# Reading substitutions in a minibinder against a Sel1 repeat protein

The target is a Sel1 repeat family protein from Parashewanella curva.

Target sequence: MGEALCNKPIPVVQYNQVLSSLFSTGKQMLIRAQTDQTKVKLAWNFLCDAVNGGCIEAIPFRAEACFLQGKIELEKARNDPINVKPAWSLLCDAVNGGCIEAIPFRTEACFLQGKIELEKARNDPINAKLAWSLLCDAVNGGCIEATPFRAEACFLLGKIELEKARNDPTNAKLAWSLLSNAVKEGCSEASPLLAEVNSYVSK

Starting minibinder sequence: MKKKLSKEQQEQILSFLTILFSFIDFLLKSDDDDDDDDDDDDDQSARTRRFEIFSKIFRLIFRYLRAANR

The two are predicted to dock like this:
Amino acid sequence: MGEALCNKPIPVVQYNQVLSSLFSTGKQMLIRAQTDQTKVKLAWNFLCDAVNGGCIEAIPFRAEACFLQGKIELEKARNDPINVKPAWSLLCDAVNGGCIEAIPFRTEACFLQGKIELEKARNDPINAKLAWSLLCDAVNGGCIEATPFRAEACFLLGKIELEKARNDPTNAKLAWSLLSNAVKEGCSEASPLLAEVNSYVSK
Amino acid sequence: MKKKLSKEQQEQILSFLTILFSFIDFLLKSDDDDDDDDDDDDDQSARTRRFEIFSKIFRLIFRYLRAANR
Repeated sequence: MGEALCNKPIPVVQYNQVLSSLFSTGKQMLIRAQTDQTKVKLAWNFLCDAVNGGCIEAIPFRAEACFLQGKIELEKARNDPINVKPAWSLLCDAVNGGCIEAIPFRTEACFLQGKIELEKARNDPINAKLAWSLLCDAVNGGCIEATPFRAEACFLLGKIELEKARNDPTNAKLAWSLLSNAVKEGCSEASPLLAEVNSYVSK
Repeated sequence: MKKKLSKEQQEQILSFLTILFSFIDFLLKSDDDDDDDDDDDDDQSARTRRFEIFSKIFRLIFRYLRAANR
């Protein structure tokens, strides 16, 4: 009878020995990677090959390698914004693989990206929605340091919606909500605009 | 050209990978035994380069074996 055994990689015993070697080497490299950053990519590569070859036991170890590499990229990202997306991607992979210790670092990566988009939004308001969304995610993930930046994003979005409300006061509720939230969270520059939009919402 | 490997070819590749792993493991053990070694930085770099080269070869051959079995 040609059953499930015919679908397994052959020779199964030797294949599983090689798979076990990939996993074992990846684990050893991961231990060294705790104190030697140059070993992180090696650990990740061995563990990826183990997982892809069928060693599901390697998944949480691969997630830890993603976390270690994500921390390295996050440190670079604090000094150079070009590194934020690589850091965020690795930290997401770490969390998705079960490394919950990566969650606060992923939240910080959201904050850093939100600050980048906020700076763009100060010069070109088209980015204000993206900045606000990222900064909301950062605050919701526990990064309270993002709160004043979220307030500014609310202010910038509120300015866009106020412009619409000046042309059509039936659209004033969204502008009111955004500017009100900006004032509540400390963006005092929103106060005169909130006062204007209040006149539209009342009538 | 996608050519399916015979069982004998798969066994030969897996046997080679087992031998290659033994050498990689030897290079790992040599690193662990040198806790207070007076070796030059050039010697340490050469061991690290050999480990990395053989690890790349191991992984390439393993990925080739998997691809050929699809």

All structures and binding effects described here are computed, not measured.

## F51Y/R63K/R66Y

Problem: Characterise the effect of F51Y/R63K/R66Y on binding to the target.

Solution: Unfavourable: predicted binding suffers. The binder's Arg63 forms a salt bridge with target Asp49, which lysine hardly reaches. Tyr66 loses arginine's hydrogen bond to the target's Asn52 backbone, and Tyr51 trades target Met29 for Lys39. The lost salt bridge may matter, but it is not tested alone. The starting design remains the template, the best design so far.

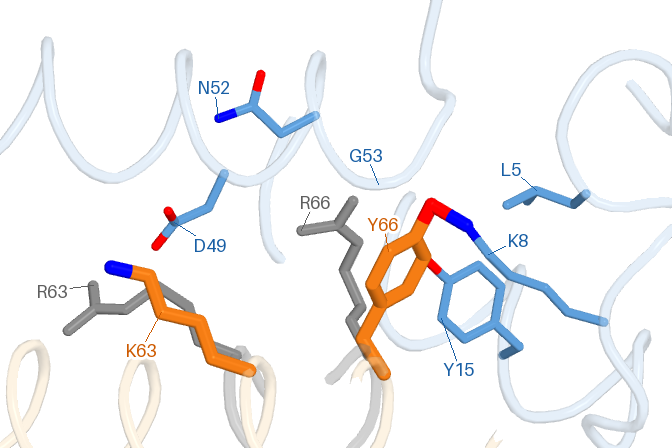
R66Y and R63K near target Tyr15, Asp49 and Asn52, with old side chains gray, new ones orange and target residues blue. These views use one predicted model apiece and draw its polar contacts as dashes; the text follows the consensus of the predictions, so the two can differ.

## F58D/R63K

Problem: Can I order F58D/R63K without worrying about losing binding?

Solution: No, predicted binding drops sharply, and the template stays. The candidate has no reliable bound structure. In the template, Phe58 rests against target Leu22, so aspartate plausibly puts a charge where it is costly to bury, though R63K may contribute.

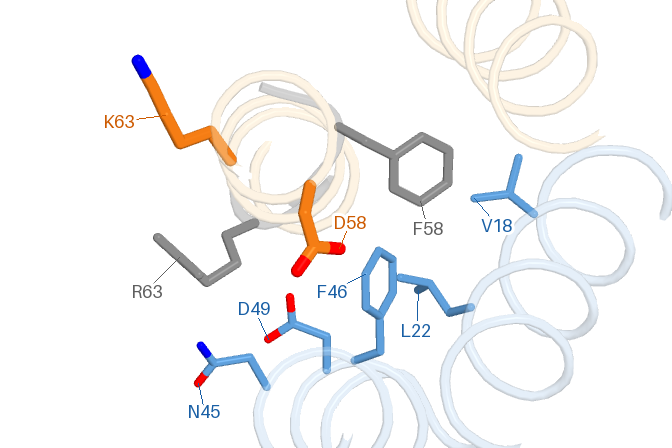
F58D and R63K laid onto the template's pose, near target Val18, Leu22, Phe46 and Asp49.

## K7Y

Problem: Suppose K7Y is introduced into the binder. What happens to its binding?

Solution: It is predicted to improve. Lys7, in the binder's first helix, makes no lasting contact, whereas tyrosine lies against Pro9, Ile10 and Pro11 in a target loop. A broad ring probably suits this nonpolar stretch better than a flexible, charged chain. This candidate becomes the template.

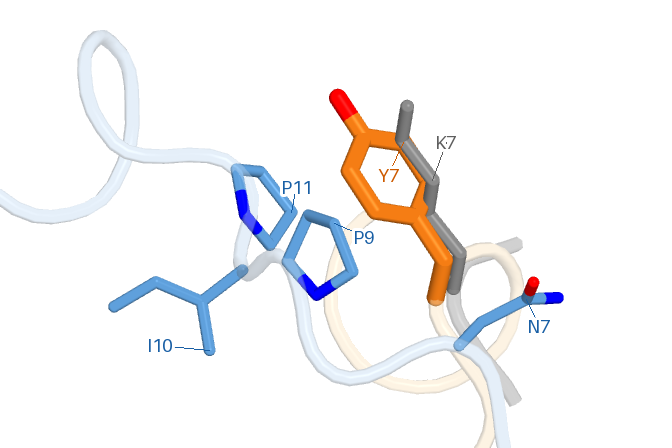
K7Y beside target Pro9, Ile10 and Pro11.

## E11F/F51M

Problem: Does the E11F/F51M variant lose affinity for the target?

Solution: No, predicted affinity is about the same. Binder position 11 shifts from target Pro11 to Gln14, while Met51 keeps target Leu42 and exchanges Met29 for Lys39. Contacts seem to be rearranged without net benefit, and the template is unchanged.

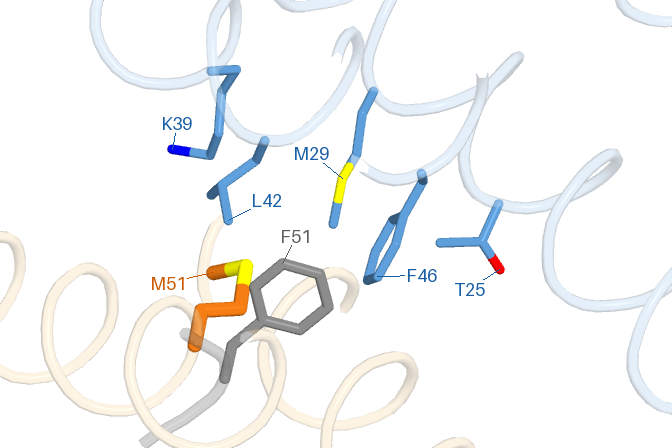
F51M near target Met29, Lys39 and Leu42.

## K4F/L28I

Problem: If K4F/L28I is made, does binding suffer?

Solution: No, it is expected to hold steady. Phe4, in a binder loop, finds new contacts with target Cys6 and Lys8. Ile28 stays against target Gln28 and preserves the backbone hydrogen bond to Arg32. The added loop contacts bring no evident gain, and neither substitution is kept.

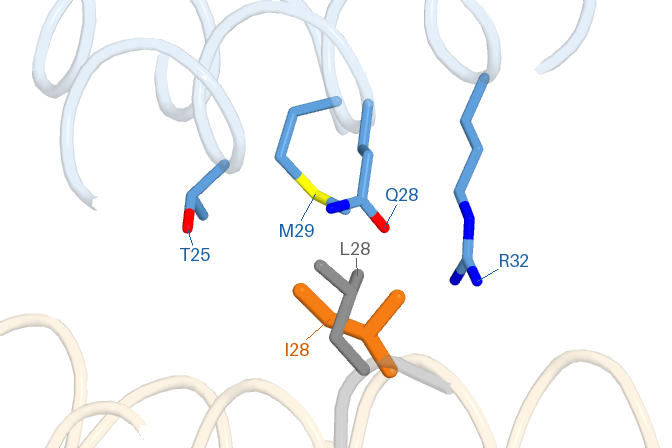
L28I near target Gln28, Met29 and Arg32.

## T18L/F51I

Problem: Is binding worse or better with T18L/F51I?

Solution: Better, as modelled. The binder's Thr18 only grazes target Val18, while the longer leucine settles against both Gln17 and Val18. Ile51 retains target Leu42 but loses Met29. Fuller nonpolar packing by the first helix may help, although the two effects cannot be separated. Both substitutions enter the template.

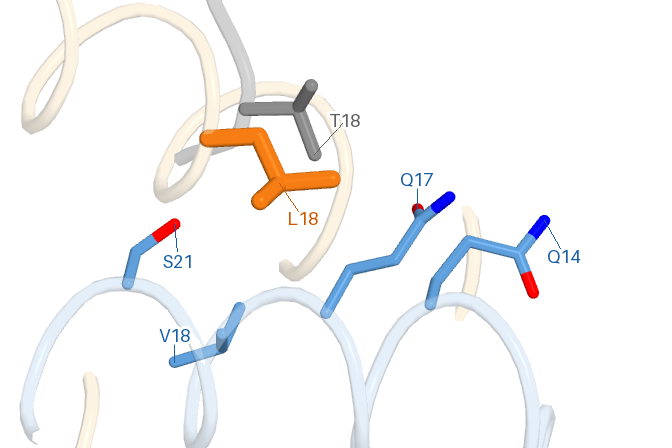
T18L opposite target Gln17 and Val18.

## Q10K/D25Q/R59L

Problem: Characterise the effect of Q10K/D25Q/R59L on binding.

Solution: Favourable: computed binding improves. The binder's Gln25 hydrogen-bonds to target Thr25 and Gln28, which the shorter aspartate scarcely reaches. In the second helix, Leu59 keeps target Asn45 and Asp49 and adds Phe46, a natural partner for a nonpolar side chain. Lys10 preserves the hydrogen bond to the target's Pro9 backbone. Any of the three may contribute, and all are carried forward.

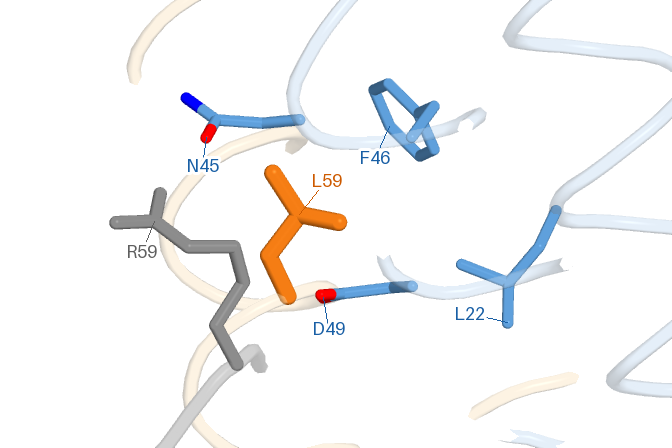
R59L near target Asn45, Phe46 and Asp49.

## L17P/D31G

Problem: Can I order L17P/D31G without risking binding?

Solution: No, a large loss is predicted, and the candidate is set aside. No dependable complex emerges. The template's Leu17 contacts target Val18, while its Asp31 only brushes target Arg32. Both lie in the first helix, which proline could kink and glycine could loosen.

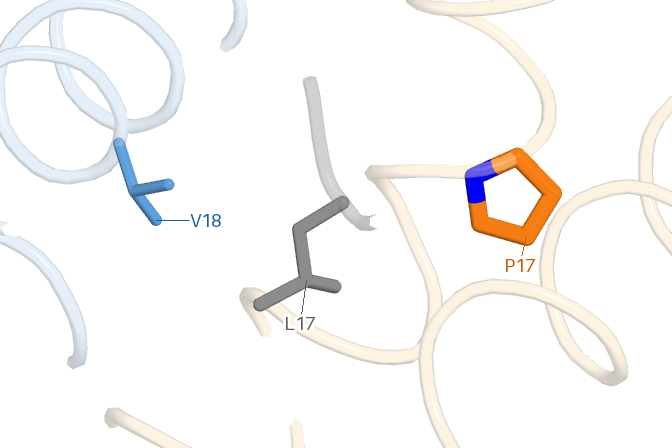
L17P laid onto the template's pose, beside target Val18.

## L18T/F21T/F62W

Problem: Suppose the binder carries L18T/F21T/F62W. What happens to binding?

Solution: Little change is predicted, so the template stands. Thr18 gives up most of leucine's packing, and Thr21 still meets target Ser21. Trp62 covers target Tyr15, Val18, Leu19 and Leu22, as phenylalanine does. Either Leu18 matters only modestly or the other changes compensate for its loss.

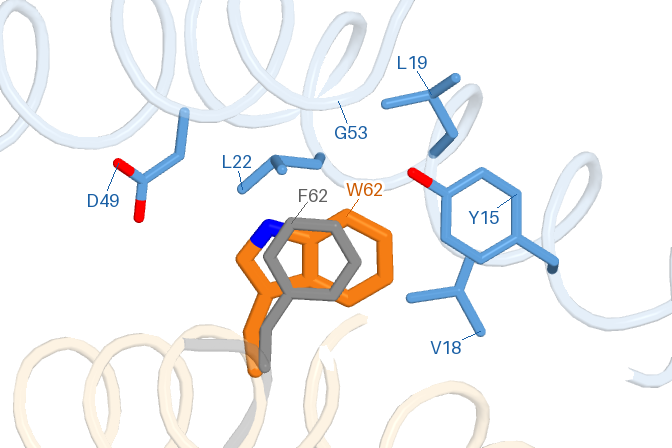
F62W among target Tyr15, Val18, Leu19, Leu22 and Asp49.

## Y7A/L59Y

Problem: Does the Y7A/L59Y variant lose affinity?

Solution: Yes, modelled affinity falls. Ala7 is too short to cover the target's Pro9 to Pro11 loop, and Tyr59 loses target Asn45 and Phe46, keeping only Asp49. The earlier gain from K7Y suggests that removing that ring is costly, but position 59 may share the blame. Neither substitution is kept.

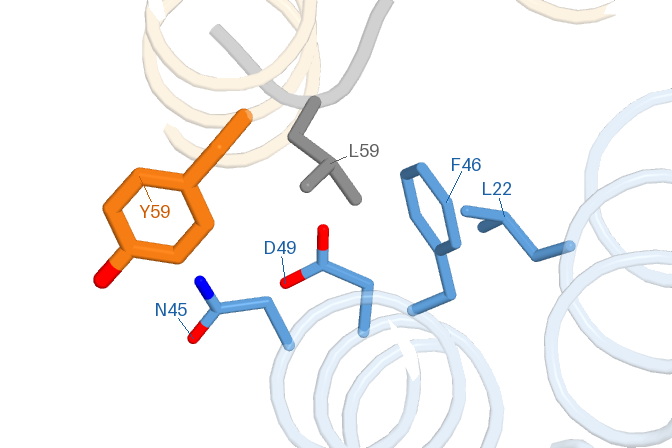
L59Y near target Asn45, Phe46 and Asp49.

## F58Q

Problem: If F58Q is made, does binding suffer?

Solution: Yes, predicted binding suffers badly, and Phe58 stays. The candidate cannot be placed on the target with confidence. The template's Phe58 nestles against target Val18, Leu22 and Phe46. Glutamine is uncharged, so this result and the aspartate candidate together suggest that losing the hydrophobic ring for a polar group is damaging, with or without a charge.

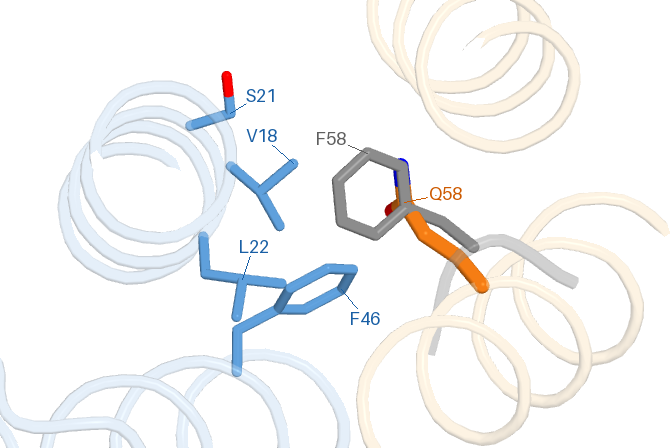
F58Q near target Val18, Leu22 and Phe46.

## L17V/L28K

Problem: Is binding worse or better with L17V/L28K?

Solution: Far worse, by prediction, and the template is retained. With no trustworthy bound structure, the cause is uncertain. Valine is shorter than leucine and less suited to a helix, so it may pack poorly against target Val18. Lys28 would bring a positive charge to target Met29 and the like-charged Arg32.

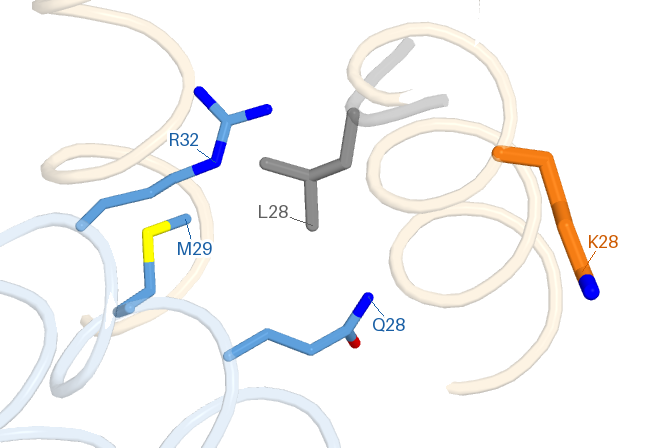
L28K laid onto the template's pose, near target Gln28, Met29 and Arg32.

## L18V/S55N

Problem: Characterise the effect of L18V/S55N on binding.

Solution: Unfavourable: computed binding weakens. Valine at binder position 18 only skims target Gln17 and Val18, and Asn55 keeps target Phe46 but loses Leu42. The binder's Leu14 and Leu17 also lose target Val18. Thinner packing may be responsible, but an earlier candidate tolerates Thr18, so shortening that side chain is an incomplete explanation. The template stays.

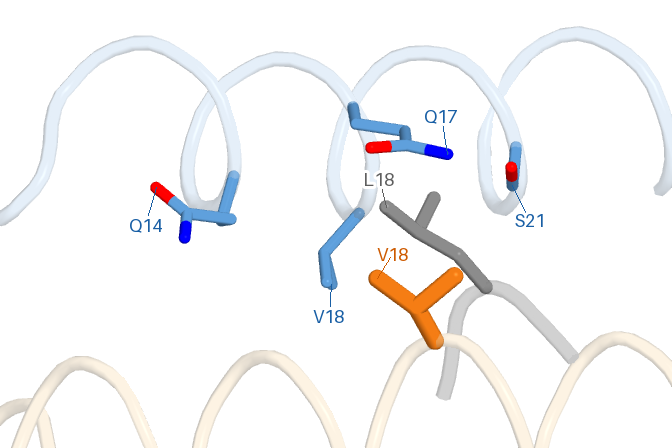
L18V opposite target Gln14, Gln17 and Val18.

## F21L

Problem: Can I order F21L without worrying about losing binding?

Solution: Yes, binding is expected to hold steady. Leu21 keeps target Ser21 and adds Leu22 and Thr25, while other contacts slip, including the hydrogen bond from binder Ser15 to target Gln14. A ring seems unnecessary here, but the template keeps Phe21.

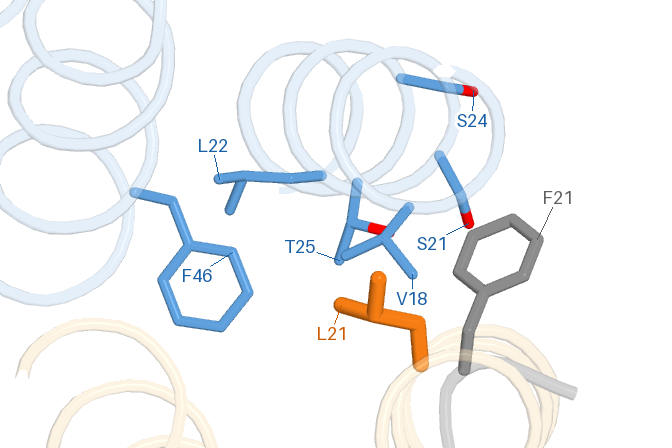
F21L near target Ser21, Leu22 and Thr25.

## N69L

Problem: Suppose N69L is introduced. What happens to binding?

Solution: The prediction hardly changes. Near the end of the binder's second helix, Leu69 keeps target Ile10 but cannot reproduce asparagine's hydrogen bond to the target's Lys8 backbone. That bond may be worth little because water competes for it. The substitution is not adopted.

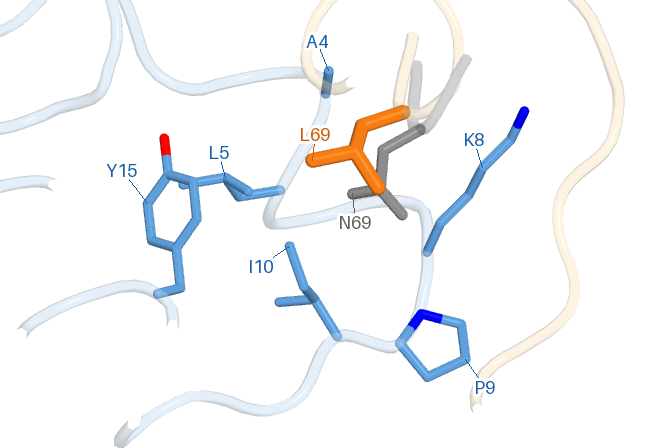
N69L beside target Lys8 and Ile10.

## R66A

Problem: Does the R66A variant lose affinity?

Solution: No, computed affinity is largely preserved. The binder's Arg66 hydrogen-bonds to the target's Asn52 backbone and lies against Gly53, whereas alanine makes no persistent contact. Perhaps the cost of immobilising a long side chain cancels the benefit of its contacts. The template keeps arginine.

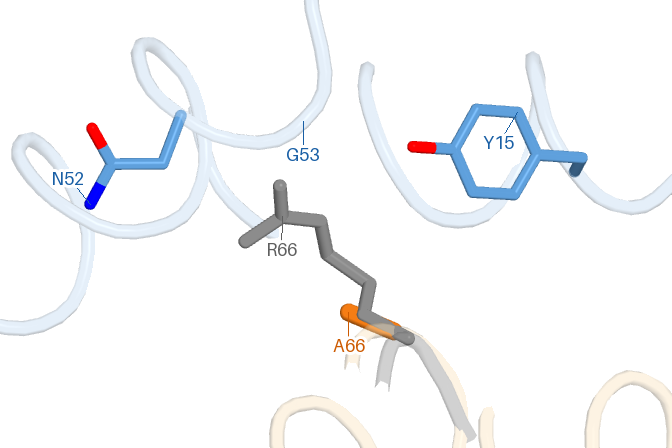
R66A near target Tyr15, Asn52 and Gly53.

## I24T/L59W/A68W

Problem: If I24T/L59W/A68W is made, does binding suffer?

Solution: Yes, the predicted loss is large, and nothing is carried forward. The bound arrangement is too uncertain to interpret. The template's Ile24 and Ala68 have only glancing contact with target Thr25 and Lys8, respectively. Tryptophan may be too bulky for Leu59's place against target Phe46, consistent with the tyrosine candidate, but neither ring is tested alone.

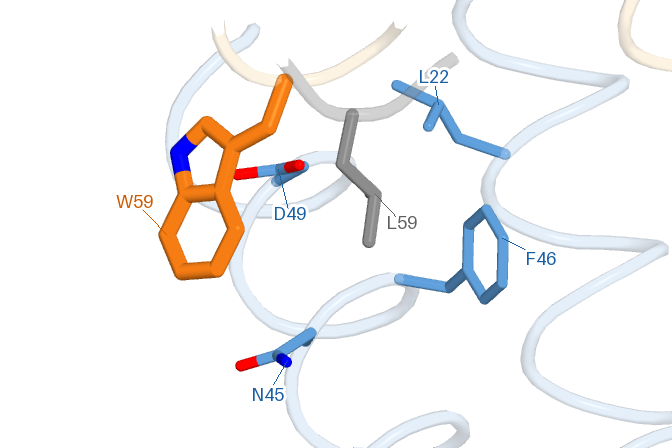
L59W near target Leu22, Asn45, Phe46 and Asp49.

## F21Y/N69T

Problem: Is binding worse or better with F21Y/N69T?

Solution: Neither; modelled binding is about the same. Tyr21 keeps target Ser21 and adds a hydrogen bond to Ser24. Thr69 contacts target Leu5 and Lys8 but loses the backbone hydrogen bond. Both binder positions again appear tolerant, and the template is unchanged.

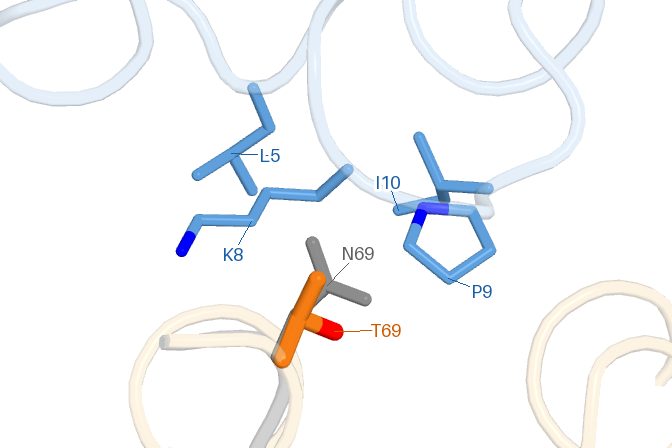
N69T near target Leu5, Lys8 and Ile10.

## What this target wants from a binder

The best design carries K7Y/Q10K/T18L/D25Q/F51I/R59L. Its interface is confidently modelled, and it is predicted to bind far better than the starting design.

Final sequence: MKKKLSYEQKEQILSFLLILFSFIQFLLKSDDDDDDDDDDDDDQSARTRRIEIFSKIFLLIFRYLRAANR

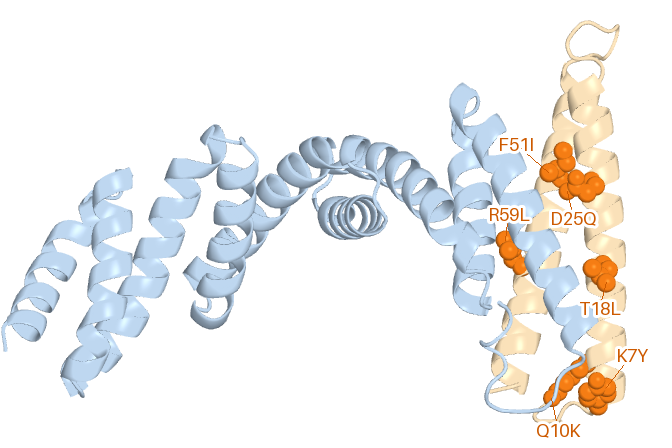
The final complex, with the target pale blue, the binder pale orange and side chains that differ from the start as orange spheres.

The predictions favour two binder helices covering the target's hydrophobic surface around Val18, Leu22 and Phe46. On the second helix, they favour Phe58 most clearly, alongside an aromatic residue at 62 and probably leucine at 59. On the first, Tyr7 against the target's Pro9 to Pro11 loop is the only gain traced to a single substitution. Leucines at binder positions 14, 17 and 18 gather around target Val18, and leucine or isoleucine suits position 28.

Polar contacts complete the favoured interface: binder Gln25 with target Thr25 and Gln28, binder Asp32 with target Arg32, and binder Arg63 with target Asp49. None is tested in isolation. Binder positions 21, 66 and 69 accept single substitutions with little predicted effect.

Above all, the predictions disfavour a polar residue at binder position 58. On the less certain evidence of combined substitutions, they also disfavour large rings at 59, proline or valine at 17, lysine at 28 or 63, and the L18V/S55N pair.